# Strand and Helix Against a DUF960 Protein: A Minibinder Study

The target is a DUF960 family protein from *Brochothrix thermosphacta*.

Target sequence: MIDKYVTRVAHTEIPFVLQQLIWRLYERGYPETKKQDYLQVFIINREEGYTKITMKQERPMEKQVIPINQLFDFNGSVWLIKENEYIVMMLPSDY

Starting binder, 86 residues: MNVKNEGGHAQSLMKVHREDGELVVEAFVERGDREYTVRVRSRDAEEVKRRAREIVMKRARELGIPEWKADIFLAAVEVLVENAAR

Modelled complex:
């Protein structure tokens, strides 16, 4: 079990349900590989009547797109950065 | 208008809400010119998640959707169910 943290700004800006969804998607990982990069990028886009979540990493290159028929009051990027003993959810501006 | 998940024109959308003390999951699955709604209803969140997984996996097999795509879709459904149950 690794400790999970959320920055103050990310906690305030990201709706709670979306935070929980991002953690769950992180835990599920990518279908092609179990190798996860230290940086996971979640791009949240509000579309016409739904939310598109793009989860991606660079090494190895992986991307998956999850369309959800629910609108969240958030549009932008969320980063999960893994350190040796913990993972932090943050906005790019927190880095 | 579809986000491609396996090279076709598939689009899957999900909605979870509470009605009269019951948890209701509605998922719309579209692949080409075929579509159908997956609907599960129960007061018990664990039952909703179990039934949703059974139905969605069955539908994925029928439509030729890879199980890993269905599993990712179900992960989102499960979080929404857990939140609505709180």
């Amino acid at each position: 079990m690794i400790d999970k943290y959320v920055t103050r700004v990310a906690h305030t800006e990201i709706p709670f349900v979306l935070q929980q969804l991002i953690w769950r998607l992180y835990e599920r990982g990518y279908p092609e590989t179990k190798k996860q990069d230290y940086l996971q990028v979640f791009i949240i886009n509000r579309e016409e009547g739904y939310t598109k979540i793009t989860m991606k990493q660079e090494r190895p290159m992986e991307k998956q797109v999850i369309p959800i028929n629910q609108l969240f009051d958030f549009n932008g990027s969320v980063w999960l950065i893994k350190e040796n003993e913990y993972i932090v959810m943050m906005l790019p501006s927190d880095y | 208008m579809n986000v491609k998940n396996e090279g076709g024109h598939a689009q899957s959308l999900m909605k979870v809400h509470r009605e009269d003390g019951e948890l209701v999951v509605e998922a719309f699955v579209e692949r080409g010119d075929r579509e159908y709604t997956v609907r599960v209803r129960s007061r018990d969140a664990e039952e909703v998640k179990r039934r949703a997984r059974e139905i969605v996996m069955k539908r994925a097999r029928e439509l030729g959707i890879p199980e890993w795509k269905a599993d990712i879709f179900l992960a989102a459904v499960e979080v929404l169910v857990e939140n609505a149950a709180r």

Every structure and every effect on binding described here comes from a computer model, not from an experiment, so whether any of these designs really binds is unknown.

## Strand 1 beside the target's 66–70 stretch

The first mutant carries S12M and L13S in the binder's strand 1, plus K69R in helix 2. In the starting design, L13 rests against the target's N69, S12 only grazes P67, and K69 has no lasting contact. Hypothetically, would these three mutations make this binder worse at binding the target or better?

Better, by prediction, so the mutant becomes the template. S13 now hydrogen-bonds to the target's N69, while M12 and R69 have no steady contact. A small polar serine probably suits a polar asparagine better than leucine does, but the three mutations came together and none can take the credit alone.

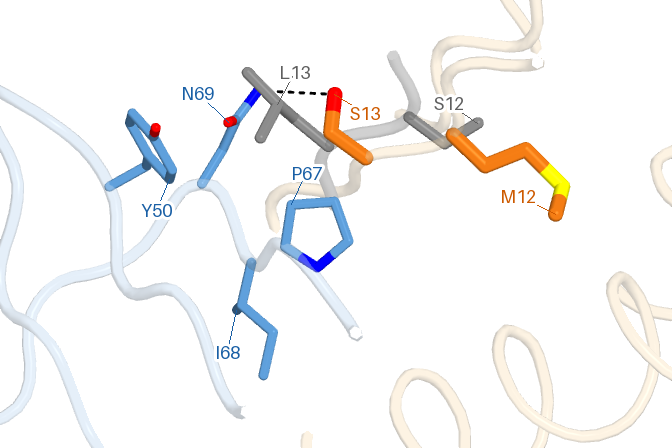
Close-up of L13S and S12M, with the old side chains in gray, the new ones in orange and the target's Y50, P67, I68 and N69 in blue. Dashes in these pictures mark polar contacts in a single prediction; the text counts only contacts that most of the models share.

## Helix 2 over the target's R24 and R28

Position 72 lies on the binder's helix 2, where the template's I72 touches the target's L25 and R28. Does I72V help or hurt?

Neither: predicted binding is about the same, and the template stays. V72 leaves L25 and R28 and settles against the target's I66 instead. Valine is smaller than isoleucine but just as greasy, which may be why the exchange costs nothing.

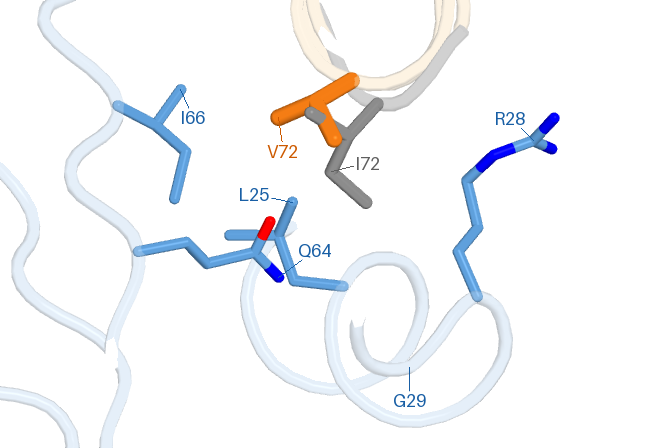
Close-up of I72V with the target's L25, R28, G29, Q64 and I66.

One turn further along helix 2, the binder's A75 sits against the target's R28. Is A75G harmful or helpful to the complex with the target?

Harmful, the model predicts, and the template is kept. The mutant's placement on the target is too uncertain for new contacts to be read. Glycine has no side chain to offer R28 and tends to loosen helices, so either effect could contribute.

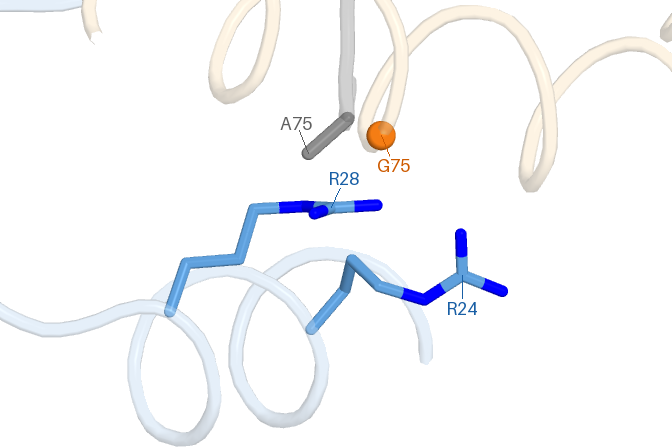
Close-up of A75G with the target's R24 and R28.

The next mutant changes three helix 2 residues of the binder: D71L, A75V and A76R. D71 forms a salt bridge with the target's R28, A75 leans on that same arginine, and A76 lightly meets L21. I only have budget for variants that improve binding. Does this trio qualify?

It doesn't; predicted binding goes down, and by a large margin. The template is unchanged. Again the model gives no trustworthy placement. Leucine cannot replace aspartate's negative charge opposite R28, a likely part of the loss, though the trio doesn't show how much each mutation contributes.

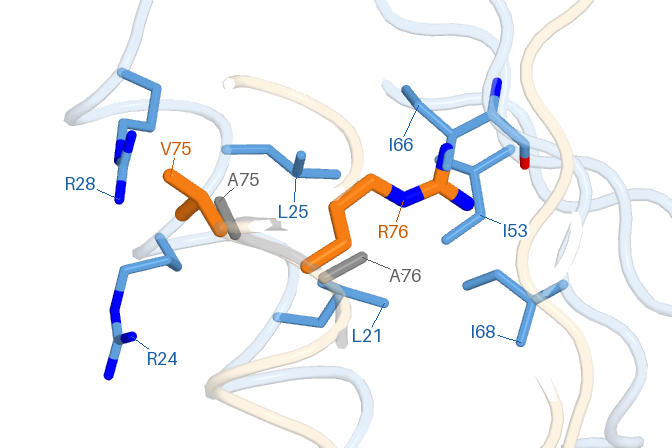
Close-up of A75V and A76R, the mutant laid onto the earlier design's pose, with the target's L21, R24, L25, R28, I53, I66 and I68.

## Strand 1 and the loop before it

G7D falls in a binder loop without steady target contact, and M14P in strand 1, where M14 lies against the target's I68. G7D with M14P: keep or toss, binding-wise?

Keep; binding is predicted to improve, and both mutations enter the template. P14 still covers I68, and its backbone now hydrogen-bonds with the backbone of the target's N69. S13 gives up its hydrogen bond to N69 and moves against P67. Proline keeps a nonpolar surface for I68, which may help, but G7D is not tested separately.

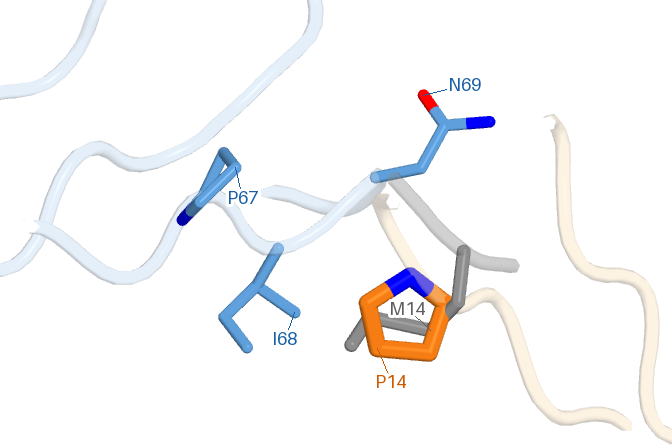
Close-up of M14P with the target's P67, I68 and N69.

Now Q11Y in strand 1 is paired with I72F in helix 2. Q11 makes only slight contact with the target's P67, and I72 currently lies on R28. Hypothetically, would the pair make this binder worse at binding the target or better?

Neither better nor worse, according to the model, so the template stands. F72 reaches L25, R28, M55, Q64 and I66 of the target, while Y11 still just grazes P67. The larger aromatic ring plausibly explains the wider reach, yet the extra contacts bring no predicted gain.

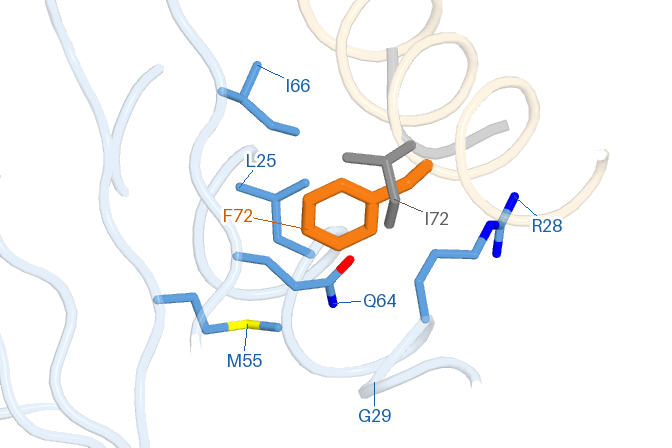
Close-up of I72F with the target's L25, R28, G29, M55, Q64 and I66.

Take the same strand 1 position alone, with glutamine again lightly touching the target's P67. Does Q11L help or hurt?

It hurts, in the model's estimate, and is not carried forward. L11 touches P67 no more than Q11 did. Nearby, P14 loses the target's I68, V16 loses its backbone hydrogen bond to Q70, and S13 trades P67 for I68. Swapping a polar side chain for a greasy one that finds no new partner may be unfavorable here.

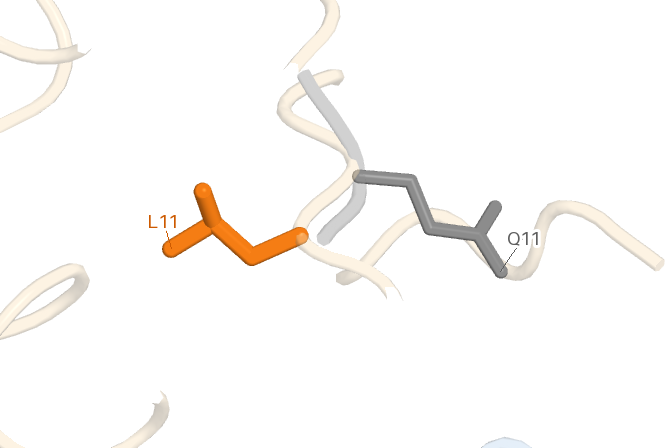
Close-up of Q11L, the old binder laid onto the new pose, with no target residue close enough to be drawn.

## Helix 1, then strand 1 again

K49 belongs to the binder's helix 1 and has no steady contact with the target. Is K49I harmful or helpful to the complex with the target?

Helpful, by prediction, and I49 joins the template. It makes no steady target contact either, and S13 even loses its contact with N69. The interface contacts therefore don't explain the gain.

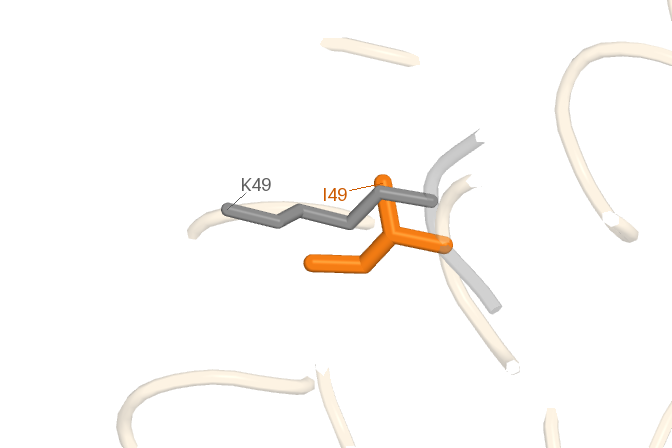
Close-up of K49I, with no target residue close enough to be drawn.

With I49 in place, strand 1's Q11 still meets the target's P67 only lightly. I only have budget for variants that improve binding. Does Q11L qualify on this new template?

It doesn't; predicted binding goes down, and the template keeps its glutamine. L11 has no steady contact. S13 regains the target's N69, but P14 loses its backbone hydrogen bond there, and K15 and F28 lose their contacts with it. As before, leucine's greasy side chain gains no partner in return for glutamine's polarity.

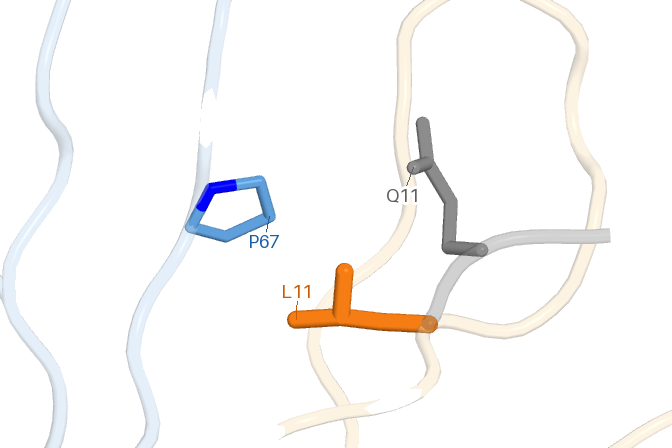
Close-up of Q11L with the target's P67.

## The N-terminal loop and helix 2

The next mutant joins K4E, in the binder's N-terminal loop, to A75G in helix 2. K4 lightly touches the target's E47, Y50 and K52, while A75 rests on R28. K4E with A75G: keep or toss, binding-wise?

Toss; binding is predicted to worsen greatly. The template remains. E4 now only brushes the target's V65, and G75 exchanges its contact with R28 for a backbone hydrogen bond to R24. Losing alanine's methyl group is a plausible part of the harm, since A75G alone also scored worse on an earlier template; the share due to K4E is unknown.

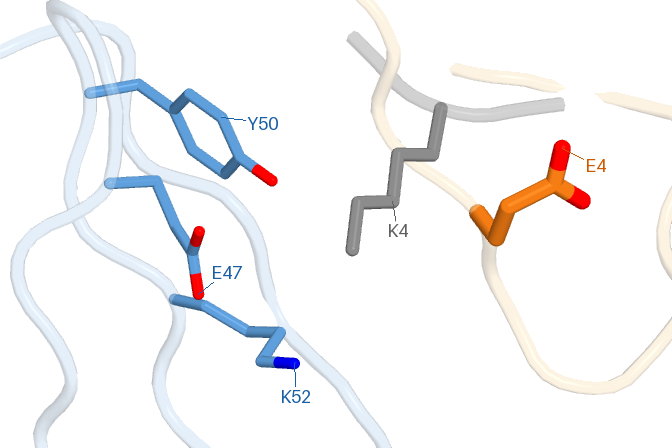
Close-up of K4E with the target's E47, Y50 and K52.

Further along helix 2, the binder's V79 nestles among the target's Q20, L21 and R24, and E82 forms a salt bridge with R24. Hypothetically, would V79L and E82R together make this binder worse at binding the target or better?

Far worse, the model predicts, so neither is kept. No new contacts can be read with confidence. E82R places a positive charge where a negative one had paired with the target's R24, and like charges repel. That is a likely cause, but V79L may add to it.

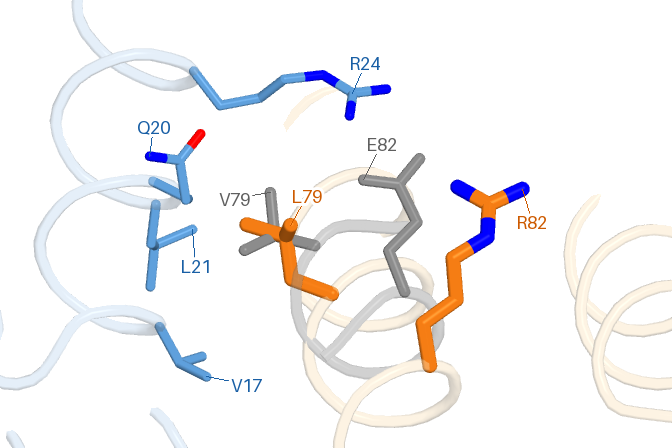
Close-up of V79L and E82R with the target's V17, Q20, L21 and R24.

## Strand 1 and strand 3

Two strand 1 mutations come next: Q11Y, where glutamine grazes the target's P67, and K15M, where lysine lies along N69. Do they help or hurt?

They hurt, with a large predicted loss, and the template holds. M15 still lies against N69, but Y11 has no steady contact. Elsewhere S13 loses P67, F28 loses N69 and L80 loses F72. Methionine lacks lysine's charge, which may matter, though the pair leaves the blame unsettled.

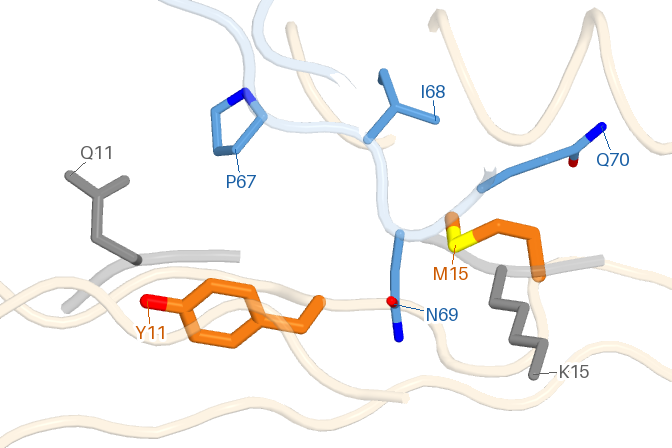
Close-up of K15M and Q11Y with the target's P67, I68, N69 and Q70.

V38 is in the binder's strand 3 and has no steady contact with the target. Is V38I harmful or helpful to the complex?

Helpful, in the prediction, and I38 enters the template. It too stays out of steady contact. D71 now also lies against the target's R28, while L80 loses F72. These mixed changes don't clearly account for the gain.

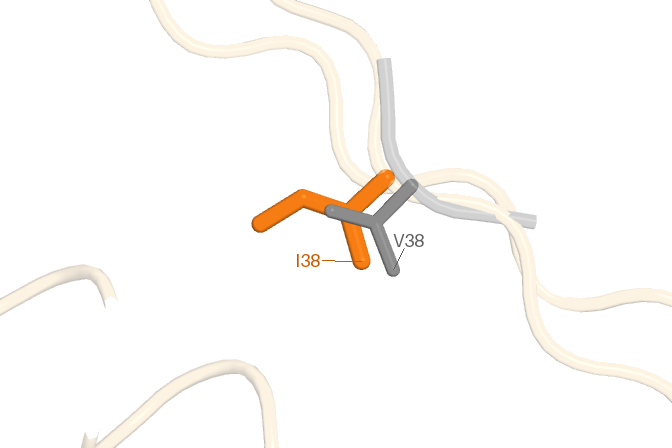
Close-up of V38I, with no target residue close enough to be drawn.

## The end of helix 2, and the strands once more

The next mutant combines I72N and L80Y in helix 2 with R86M in the C-terminal loop. I72 touches the target's R28 and I66, L80 covers Q70, and R86 lightly meets F16. I only have budget for variants that improve binding. Does this set qualify?

It doesn't; predicted binding drops sharply, and the template survives. The mutant has no dependable placement on the target. Polar asparagine is a poor match for the greasy I66, a probable contributor, but the three mutations cannot be separated.

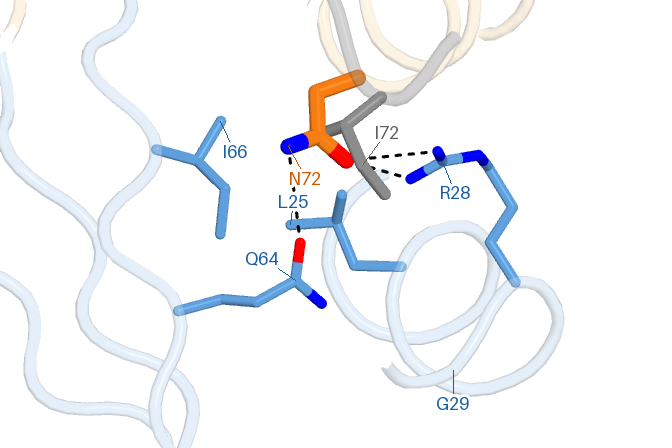
Close-up of I72N with the target's L25, R28, G29, Q64 and I66.

Finally for helix 2, I72V returns alongside H17Y in strand 1. I72 touches the target's R28 and I66; H17 has no steady contact. H17Y with I72V: keep or toss, binding-wise?

Keep; binding is predicted to improve, and both join the template. V72 keeps I66 but gives up R28, Y17 stays out of contact, L80 regains F72, and D71 no longer lies along R28. I72V alone was neutral on an earlier template, so H17Y may matter more, but the contacts don't settle it.

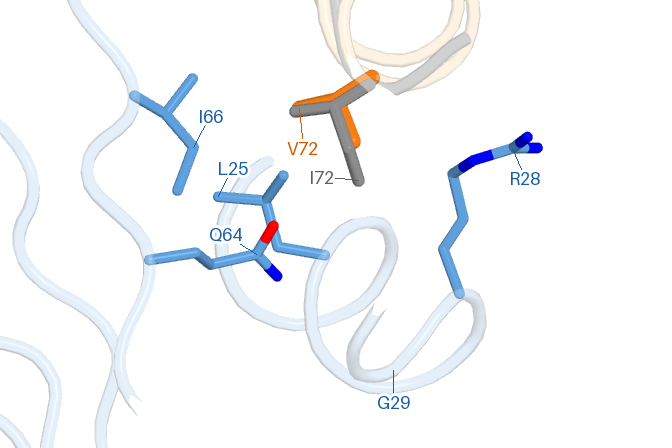
Close-up of I72V with the target's L25, R28, G29, Q64 and I66.

E35, in the binder's strand 3, has no steady target contact. Hypothetically, would E35S make this binder worse at binding the target or better?

Far worse, by prediction, so the template is unchanged. S35 makes no steady contact either. E6 gains the target's V65 and S13 loses I68, changes that seem too small to explain so large a drop.

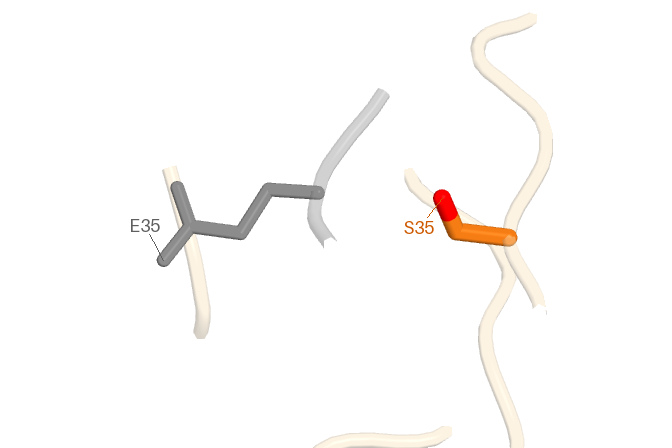
Close-up of E35S, the old binder laid onto the new pose, with no target residue close enough to be drawn.

The best design overall is therefore the mutant that added H17Y and I72V, predicted to bind far better than the starting design.

Final binder sequence: MNVKNEDGHAQMSPKVYREDGELVVEAFVERGDREYTIRVRSRDAEEVIRRAREIVMKRARELGIPEWRADVFLAAVEVLVENAAR

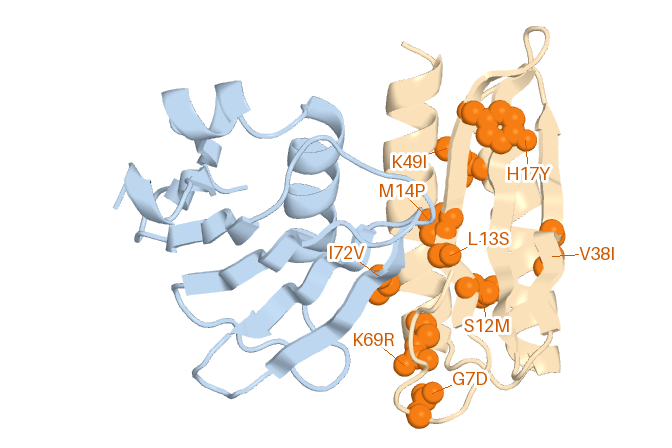
The whole final complex, with the target in pale blue, the binder in pale orange and the side chains that differ from the start as orange spheres.

## What this target wants from a binder

The predictions favor acidic side chains on helix 2 facing the target's two arginines: D71 toward R28, and E78 and E82 toward R24. The mutants that removed D71 or reversed E82 fell far, though always with other mutations alongside, and E78 was never varied.

Between those acids, small or greasy residues fit. Alanine is favored at 75, where glycine alone is predicted to hurt. Position 72 accepts isoleucine or valine near I66, and phenylalanine brought no gain in its pair; asparagine appears only in a failing trio. V79 fills the space by Q20, L21 and R24.

On strand 1, the favored design sets S13, P14 and K15 along the target's P67, I68 and N69, with backbone hydrogen bonds from P14 and V16. Leucine at 11 is best avoided, having lowered the prediction on two templates. Tyrosine there is unresolved: neutral in one pair, part of a large loss in another.

Residues without target contact deserve care too. K49I and V38I are each predicted to help and E35S to hurt badly, for reasons the interface doesn't reveal.